Researcher: The surface this antibody Fv covers is a patch of strands and neighbouring loops on an SHSP domain-containing protein from unclassified Acidobacteriota.

The target sequence is MYFEFQTEPRQGATWTAVVDVCEREMEIVIFVETPGVDRSDLQLSWNDGVLMISGHKRQEPPDCKMATYLCVERFHGRFHREIAIGIPIDHKRARAELKDGLLRIHLPKLASKPEVSNIPIS

The starting binder is VH: EVQLVESGGGLVQPGGSLRLSCAASGFTLSDYRIHWVRQAPGKGLEWVASILVEVGVTSYADSVKGRFTISADTSKNTAYLQMNSLRAEDTAVYYCARSLTPYNKKSSSYLSMAYWGQGTLVTVSS VL: DIQMTQSPSSLSASVGDRVTITCRASQSKIGLFAWYQQKPGKAPKLLIYSNGKLQSGVPSRFSGSRSGTDFTLTISSLQPEDFATYYCQQILSSTSYTFGQGTKVEIK

Modelled complex:
């Protein structure tokens, strides 16, 4: 196997956030790789069954002034991703947590259990 | 009238390159998502690449990652597909398609493939 | 491996018949689905999007529905112009668009 290293910082392009989508019985959980992304630079929205994830990963100041980069693999700048959920979600109860560079999004499902009810007789 | 016109197809040798164009009229390209979808002769449809033009975010099918680049020039209202390191299995009619609704309408329809061009044929053969 | 399996691969039907085509996603219960019609030598035409919404200009005899991983296109009363190949599509994300293999609807 042969590896080539990129030696120049990426510029100008919006990159695609890396995600995992997990389905549980009563919710959908999305994990988004966001190392070094500040909470104030994240945007999450729900658009008619589609979860939109966008933000900005700031290029941190290099400690190596006057340095030559030998390998550049980290993405910086704007990022964007849409996940098509397409099942009923209680988006008003959606929540997200950012901790240790991982964004965890919880999308509770709307109740899909069969309803059992007594029909009133008057 | 919404129109998409693909051009730039032709015969190319394996390992060669081509650039396809998708000229848009009747709408502003930067408002929409543009897709490239291909269809090998006698086969089904295969998504290739997409760009959300205003945001500049791109995505690619695994079969073309690292070889194809989708882009747009808003001043010419035209999207492009740069195809490098072409293989025989890339032989297909290539369609461009526009989403149903603009990105800013907050609708799931902005992921769709509603309006299609008539396609341009790419043949990769020695 | 993510696959969209359409069934049947082809069918023969008469004008006036009710036609049902099913598309099954291999693993995912989420996503949005769409249906396309394609006639020979022509580009695909969107019929149904976003899990069952009818595209403008498409006759109401076309309908789409979803049950779990199964997506169904129904033509309530087949017309002569409906003989074509139909493709389902599942959209899982802005990076994942998967078409089924197609179903050819032919004159009986």

How should I read the designs?

Modeller: Every structure and binding effect here is computed, and none is measured. H: and L: mark the binder's heavy and light chains, each numbered sequentially, and residues without a prefix belong to the target. Each candidate is compared with the baseline, the best design so far.

Researcher: What happens with H:S108→L and H:Y110→P, both in CDR-H3?

Modeller: The pair is predicted to be neutral, and the baseline stays. H:S108 hydrogen-bonds to D48 and its backbone, whereas leucine, lacking a hydroxyl, only grazes it. Proline trades the tyrosine's contact with E82 for one with V50, and framework residue L:R66 loses its bond to G86. The new nonpolar contact may offset these losses.

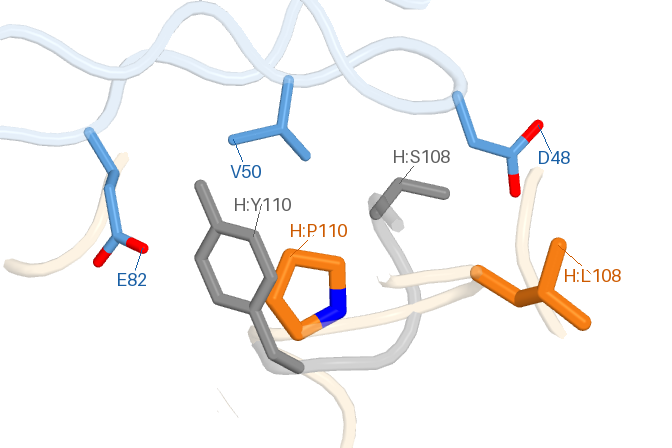
H:S108→L and H:Y110→P near D48, V50 and E82, with the old binder overlaid on the new pose, old side chains gray, new ones orange and target residues blue. Throughout, dashed lines are the polar contacts of just the one model drawn; the description keeps to bonds found in a majority of the models.

Researcher: And H:K106→E in CDR-H3 with L:G31→F in CDR-L1?

Modeller: Predicted affinity decreases sharply, so both are dropped. Originally H:K106 lies loosely by N47 and D48, and L:G31 makes backbone hydrogen bonds with A84 and I85. The candidate has no reliable pose. Glutamate might repel D48, or phenylalanine might crowd a close backbone approach, but the two cannot be separated.

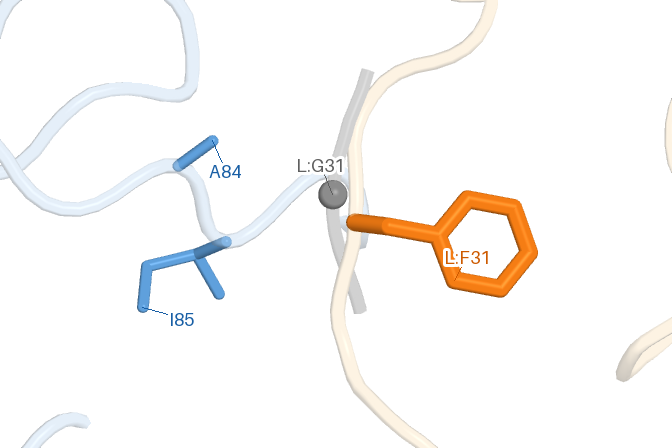
L:G31→F with target residues A84 and I85.

Researcher: What about H:Y110→H alone?

Modeller: It is predicted to be tolerated, without displacing the baseline. Histidine hydrogen-bonds to E82, where tyrosine simply rests against it. That suits a carboxylate, but L:I30 loses contact with I28 and L:R66 its bond to G86, perhaps cancelling the gain.

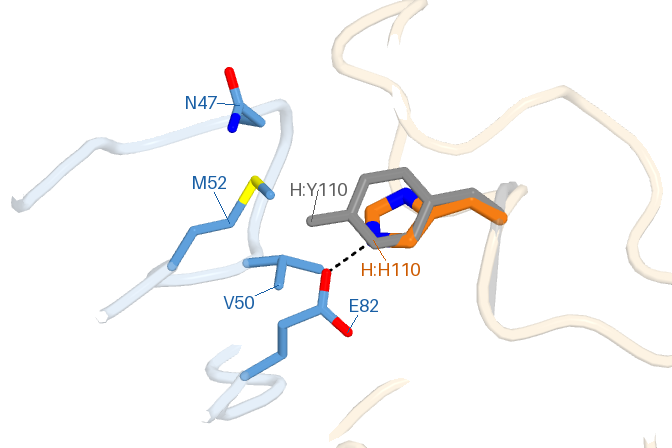
H:Y110→H with N47, V50, M52 and E82.

Researcher: How does L:S93→Y in CDR-L3 fare?

Modeller: It ranks worse and is discarded. Tyrosine keeps the contact with I83 and reaches V21, but gives up serine's hydrogen bond to R81. Some contacts form elsewhere, while H:L52, H:V57 and H:L111 lose theirs with H80, T14 and V50. The ring seems to shift the fit at a site better served by a small partner for R81.

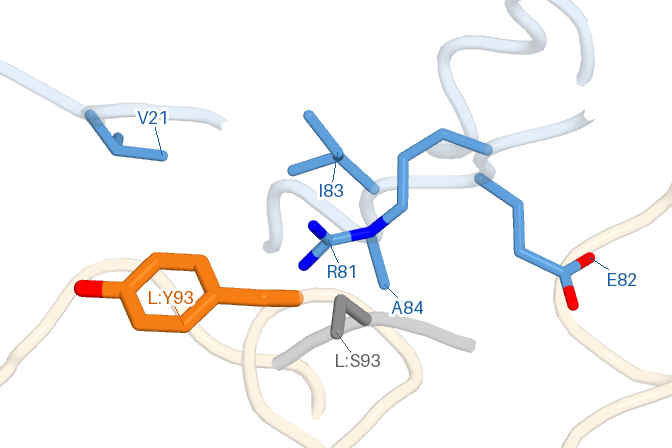
L:S93→Y with V21, R81, E82, I83 and A84.

Researcher: Suppose H:Y110→H comes with H:S107→K, also in CDR-H3?

Modeller: Together they are predicted to be advantageous, and both enter the baseline. Histidine both touches and hydrogen-bonds to E82. Like the serine before it, lysine only brushes D48, though its charge may complement that acid. New backbone bonds join H:G56 to T14 and L:G31 to G86, while two contacts with H80 and the L:R66 bond disappear. Since histidine alone is neutral, the gain probably needs the lysine, by itself or in combination.

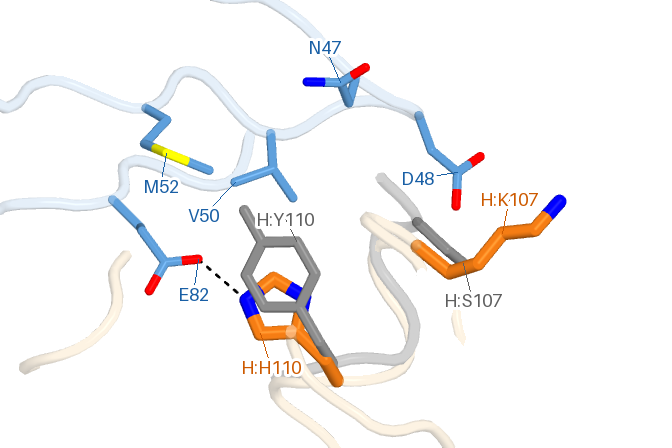
H:S107→K and H:Y110→H with N47, D48, V50, M52 and E82.

Researcher: What does H:L111→I do in the same loop?

Modeller: It is predicted to be deleterious, so leucine stays. Either side chain sits only loosely by V50, E82 and A84, which explains little. Despite some new packing elsewhere, backbone bonds from H:G56 to T14 and H:S108 to D48 are lost. Branching closer to the backbone may alter the loop's shape.

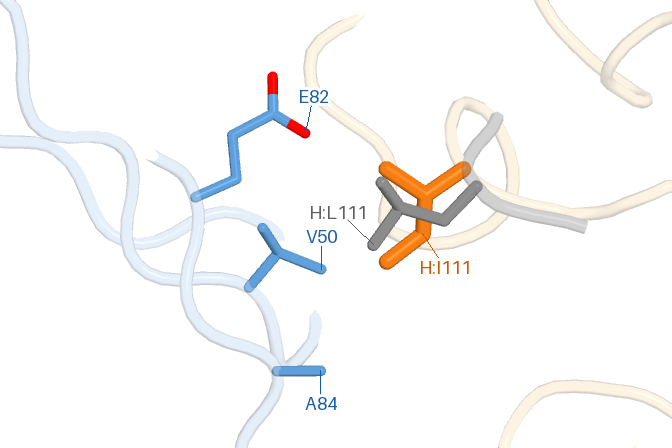
H:L111→I with V50, E82 and A84.

Researcher: And L:S28→T in CDR-L1?

Modeller: Predicted affinity is essentially unchanged, and serine is retained. Threonine hydrogen-bonds to E23, where serine has no stable contact in this baseline. The loop also swaps backbone bonds with G86 for bonds with A84 and I85, which looks like an even exchange.

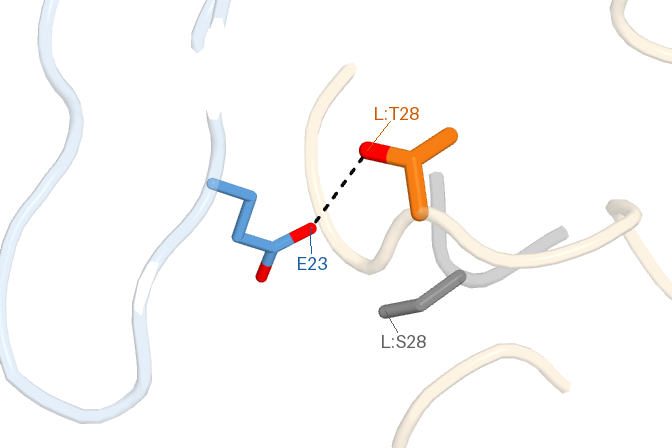
L:S28→T with E23.

Researcher: What comes of H:G56→D in CDR-H2?

Modeller: This replacement is predicted to be damaging and is not kept. The backbone bond to T14 survives, and the carboxylate gains no partner. Small shifts elsewhere offer no clear explanation. Glycine's flexibility may suit this loop, or the unpaired charge may carry a cost.

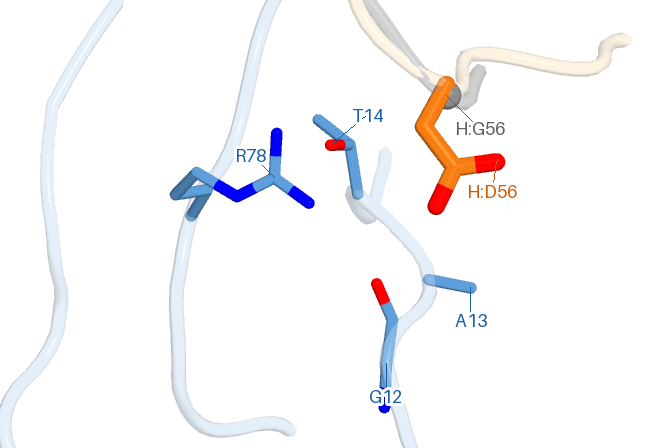
H:G56→D with G12, A13, T14 and R78.

Researcher: How about L:S93→D?

Modeller: It ranks about level, leaving the baseline as it is. The hydrogen bond to R81 becomes a salt bridge, and contact with I83 persists. Both small polar residues serve this site, and the cost of taking water from a carboxylate may absorb any benefit of charge pairing.

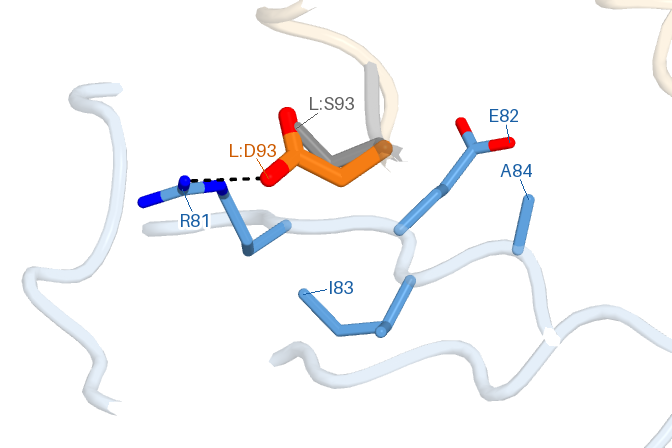
L:S93→D with R81, E82, I83 and A84.

Researcher: What about L:K29→S in CDR-L1 with L:K53→D in CDR-L2?

Modeller: Predicted affinity increases, and both are carried forward. Neither residue at L:29 holds a steady contact, and aspartate at L:53 gives up lysine's salt bridge to D48 without finding another partner. L:G31 also loses its bond to G86, but H:K106 now lies against M52, and L:N51 and L:R66 against G86. That resettling may help, though the contacts do not clearly explain the gain or assign it to either replacement.

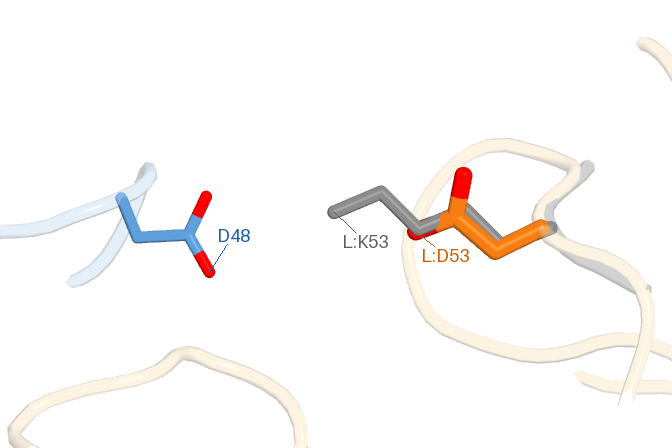
L:K53→D with D48.

Researcher: And H:L52→Q in CDR-H2 with L:L92→I in CDR-L3?

Modeller: The candidate ranks worse, so both leucines remain. Glutamine loses leucine's faint contact with E82, while isoleucine preserves the backbone bond to A84. Hydrogen bonds to H80 and N47 appear, but H:V55 leaves H80, H:G56 loses its bond to T14 and H:L111 leaves V50. Either replacement could cause this apparent loosening.

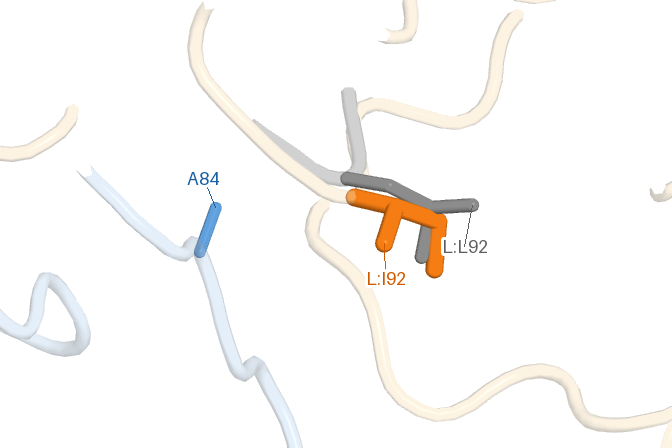
L:L92→I with A84.

Researcher: What if L:S93→D is paired with H:V55→A in CDR-H2?

Modeller: That combination is predicted to be deleterious and is set aside. Aspartate again forms a salt bridge with R81. Valine fits against T14 and H80 and bonds to T14 through its backbone, but the shorter alanine hardly reaches T14, and the neighbouring H:G56 bond goes too. As L:S93→D is neutral on an earlier baseline, alanine is the likelier cause.

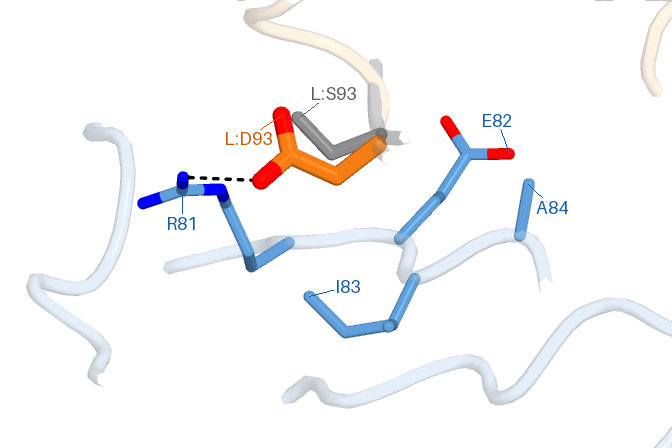
L:S93→D with R81, E82, I83 and A84.

Researcher: What does H:Y103→F change in CDR-H3?

Modeller: It is predicted to be neutral, and tyrosine stays. The ring still meets H80 and adds M52, while H:L111 loses V50. The hydroxyl appears dispensable.

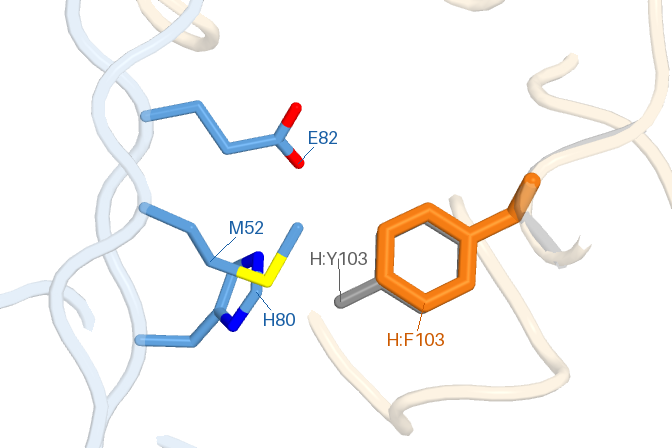
H:Y103→F with M52, H80 and E82.

Researcher: And L:S94→Y in CDR-L3?

Modeller: It ranks far worse and is not adopted. Serine sits against E82 and makes two hydrogen bonds to its backbone. Tyrosine loses all of this and leans on R81 instead, while heavy-chain contacts with T14, M52 and V50 also vanish. The ring is probably too bulky for such a close approach to the strand.

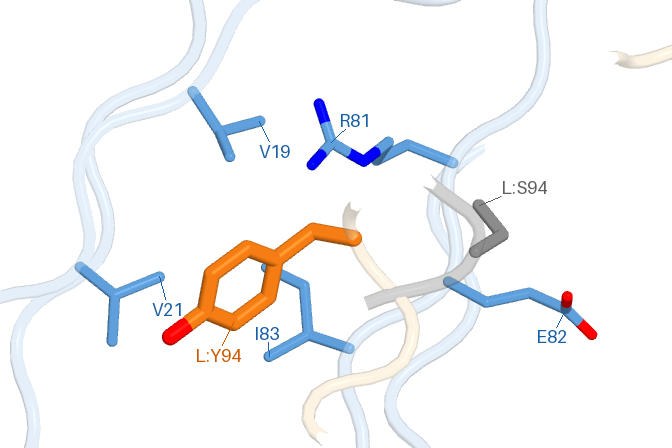
L:S94→Y with V19, V21, R81, E82 and I83.

Researcher: How does L:S94→D compare?

Modeller: It is predicted to be beneficial and joins the baseline. Aspartate keeps both bonds to the E82 backbone and adds packing and a salt bridge with R81, although L:T95 no longer rests against that arginine. The new charge pair apparently outweighs the closeness of the like-charged E82.

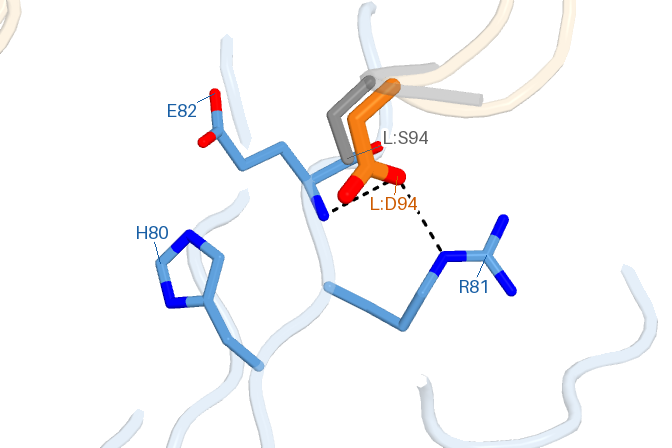
L:S94→D with H80, R81 and E82.

Researcher: And L:D94→L?

Modeller: Predicted affinity decreases steeply, so aspartate stays. Leucine still touches E82, but the salt bridge and both backbone bonds are gone, and L:S93 loses I83. Similar in shape to aspartate but nonpolar, it suggests that this position needs hydrogen-bonding ability as well as modest size.

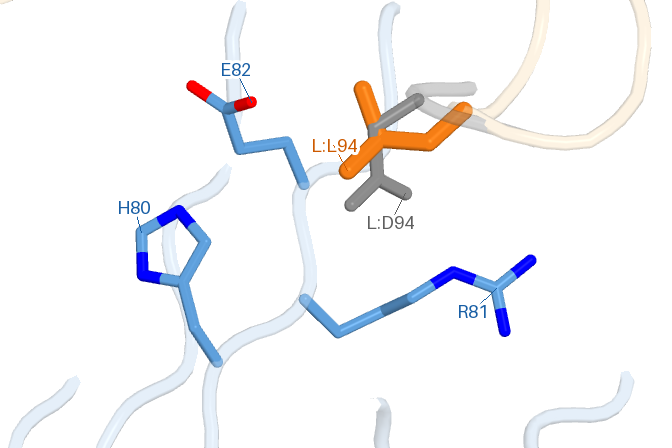
L:D94→L with H80, R81 and E82.

Researcher: Which design is best overall?

Modeller: The one carrying H:S107→K, H:Y110→H, L:K29→S, L:K53→D and L:S94→D. It ranks far better than the start, with a confidently predicted interface.

Its sequence is VH: EVQLVESGGGLVQPGGSLRLSCAASGFTLSDYRIHWVRQAPGKGLEWVASILVEVGVTSYADSVKGRFTISADTSKNTAYLQMNSLRAEDTAVYYCARSLTPYNKKKSSHLSMAYWGQGTLVTVSS VL: DIQMTQSPSSLSASVGDRVTITCRASQSSIGLFAWYQQKPGKAPKLLIYSNGDLQSGVPSRFSGSRSGTDFTLTISSLQPEDFATYYCQQILSDTSYTFGQGTKVEIK

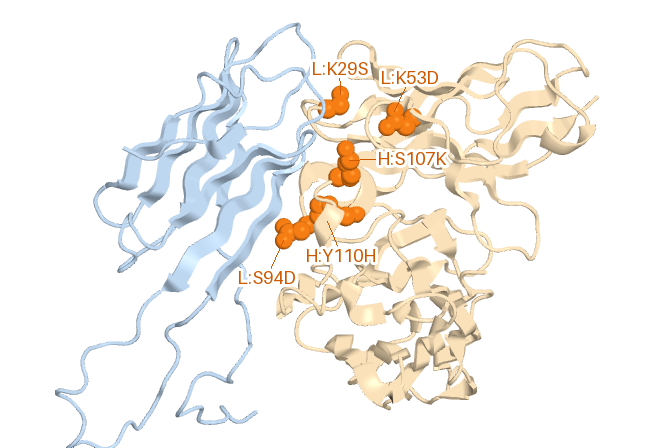
The whole final complex, with the target pale blue, the binder pale orange and side chains that differ from the start as orange spheres.

Researcher: What does this target want from a binder?

Modeller: The predictions favor close backbone pairing along the stretch from R81 to G86, through L:D94 with E82, L:L92 with A84 and L:I30 with G86. R81 suits small polar partners: aspartate at L:94, and serine or aspartate at L:93. E82 takes a salt bridge from H:R33 and a hydrogen bond from H:H110, a histidine that comes with a gain only alongside H:K107 near D48. Around T14 and H80, the predictions favor valine at H:55, glycine at H:56 and an aromatic ring at H:103, with leucine at H:111 beside V50.

They disfavor tyrosine at L:93, tyrosine or leucine at L:94, aspartate at H:56 and isoleucine at H:111. Shrinking H:V55 and combining H:K106→E with L:G31→F also look costly. An added hydrogen bond or salt bridge is no guarantee of higher predicted affinity, and the clearest single gain adds one while preserving the backbone pairing.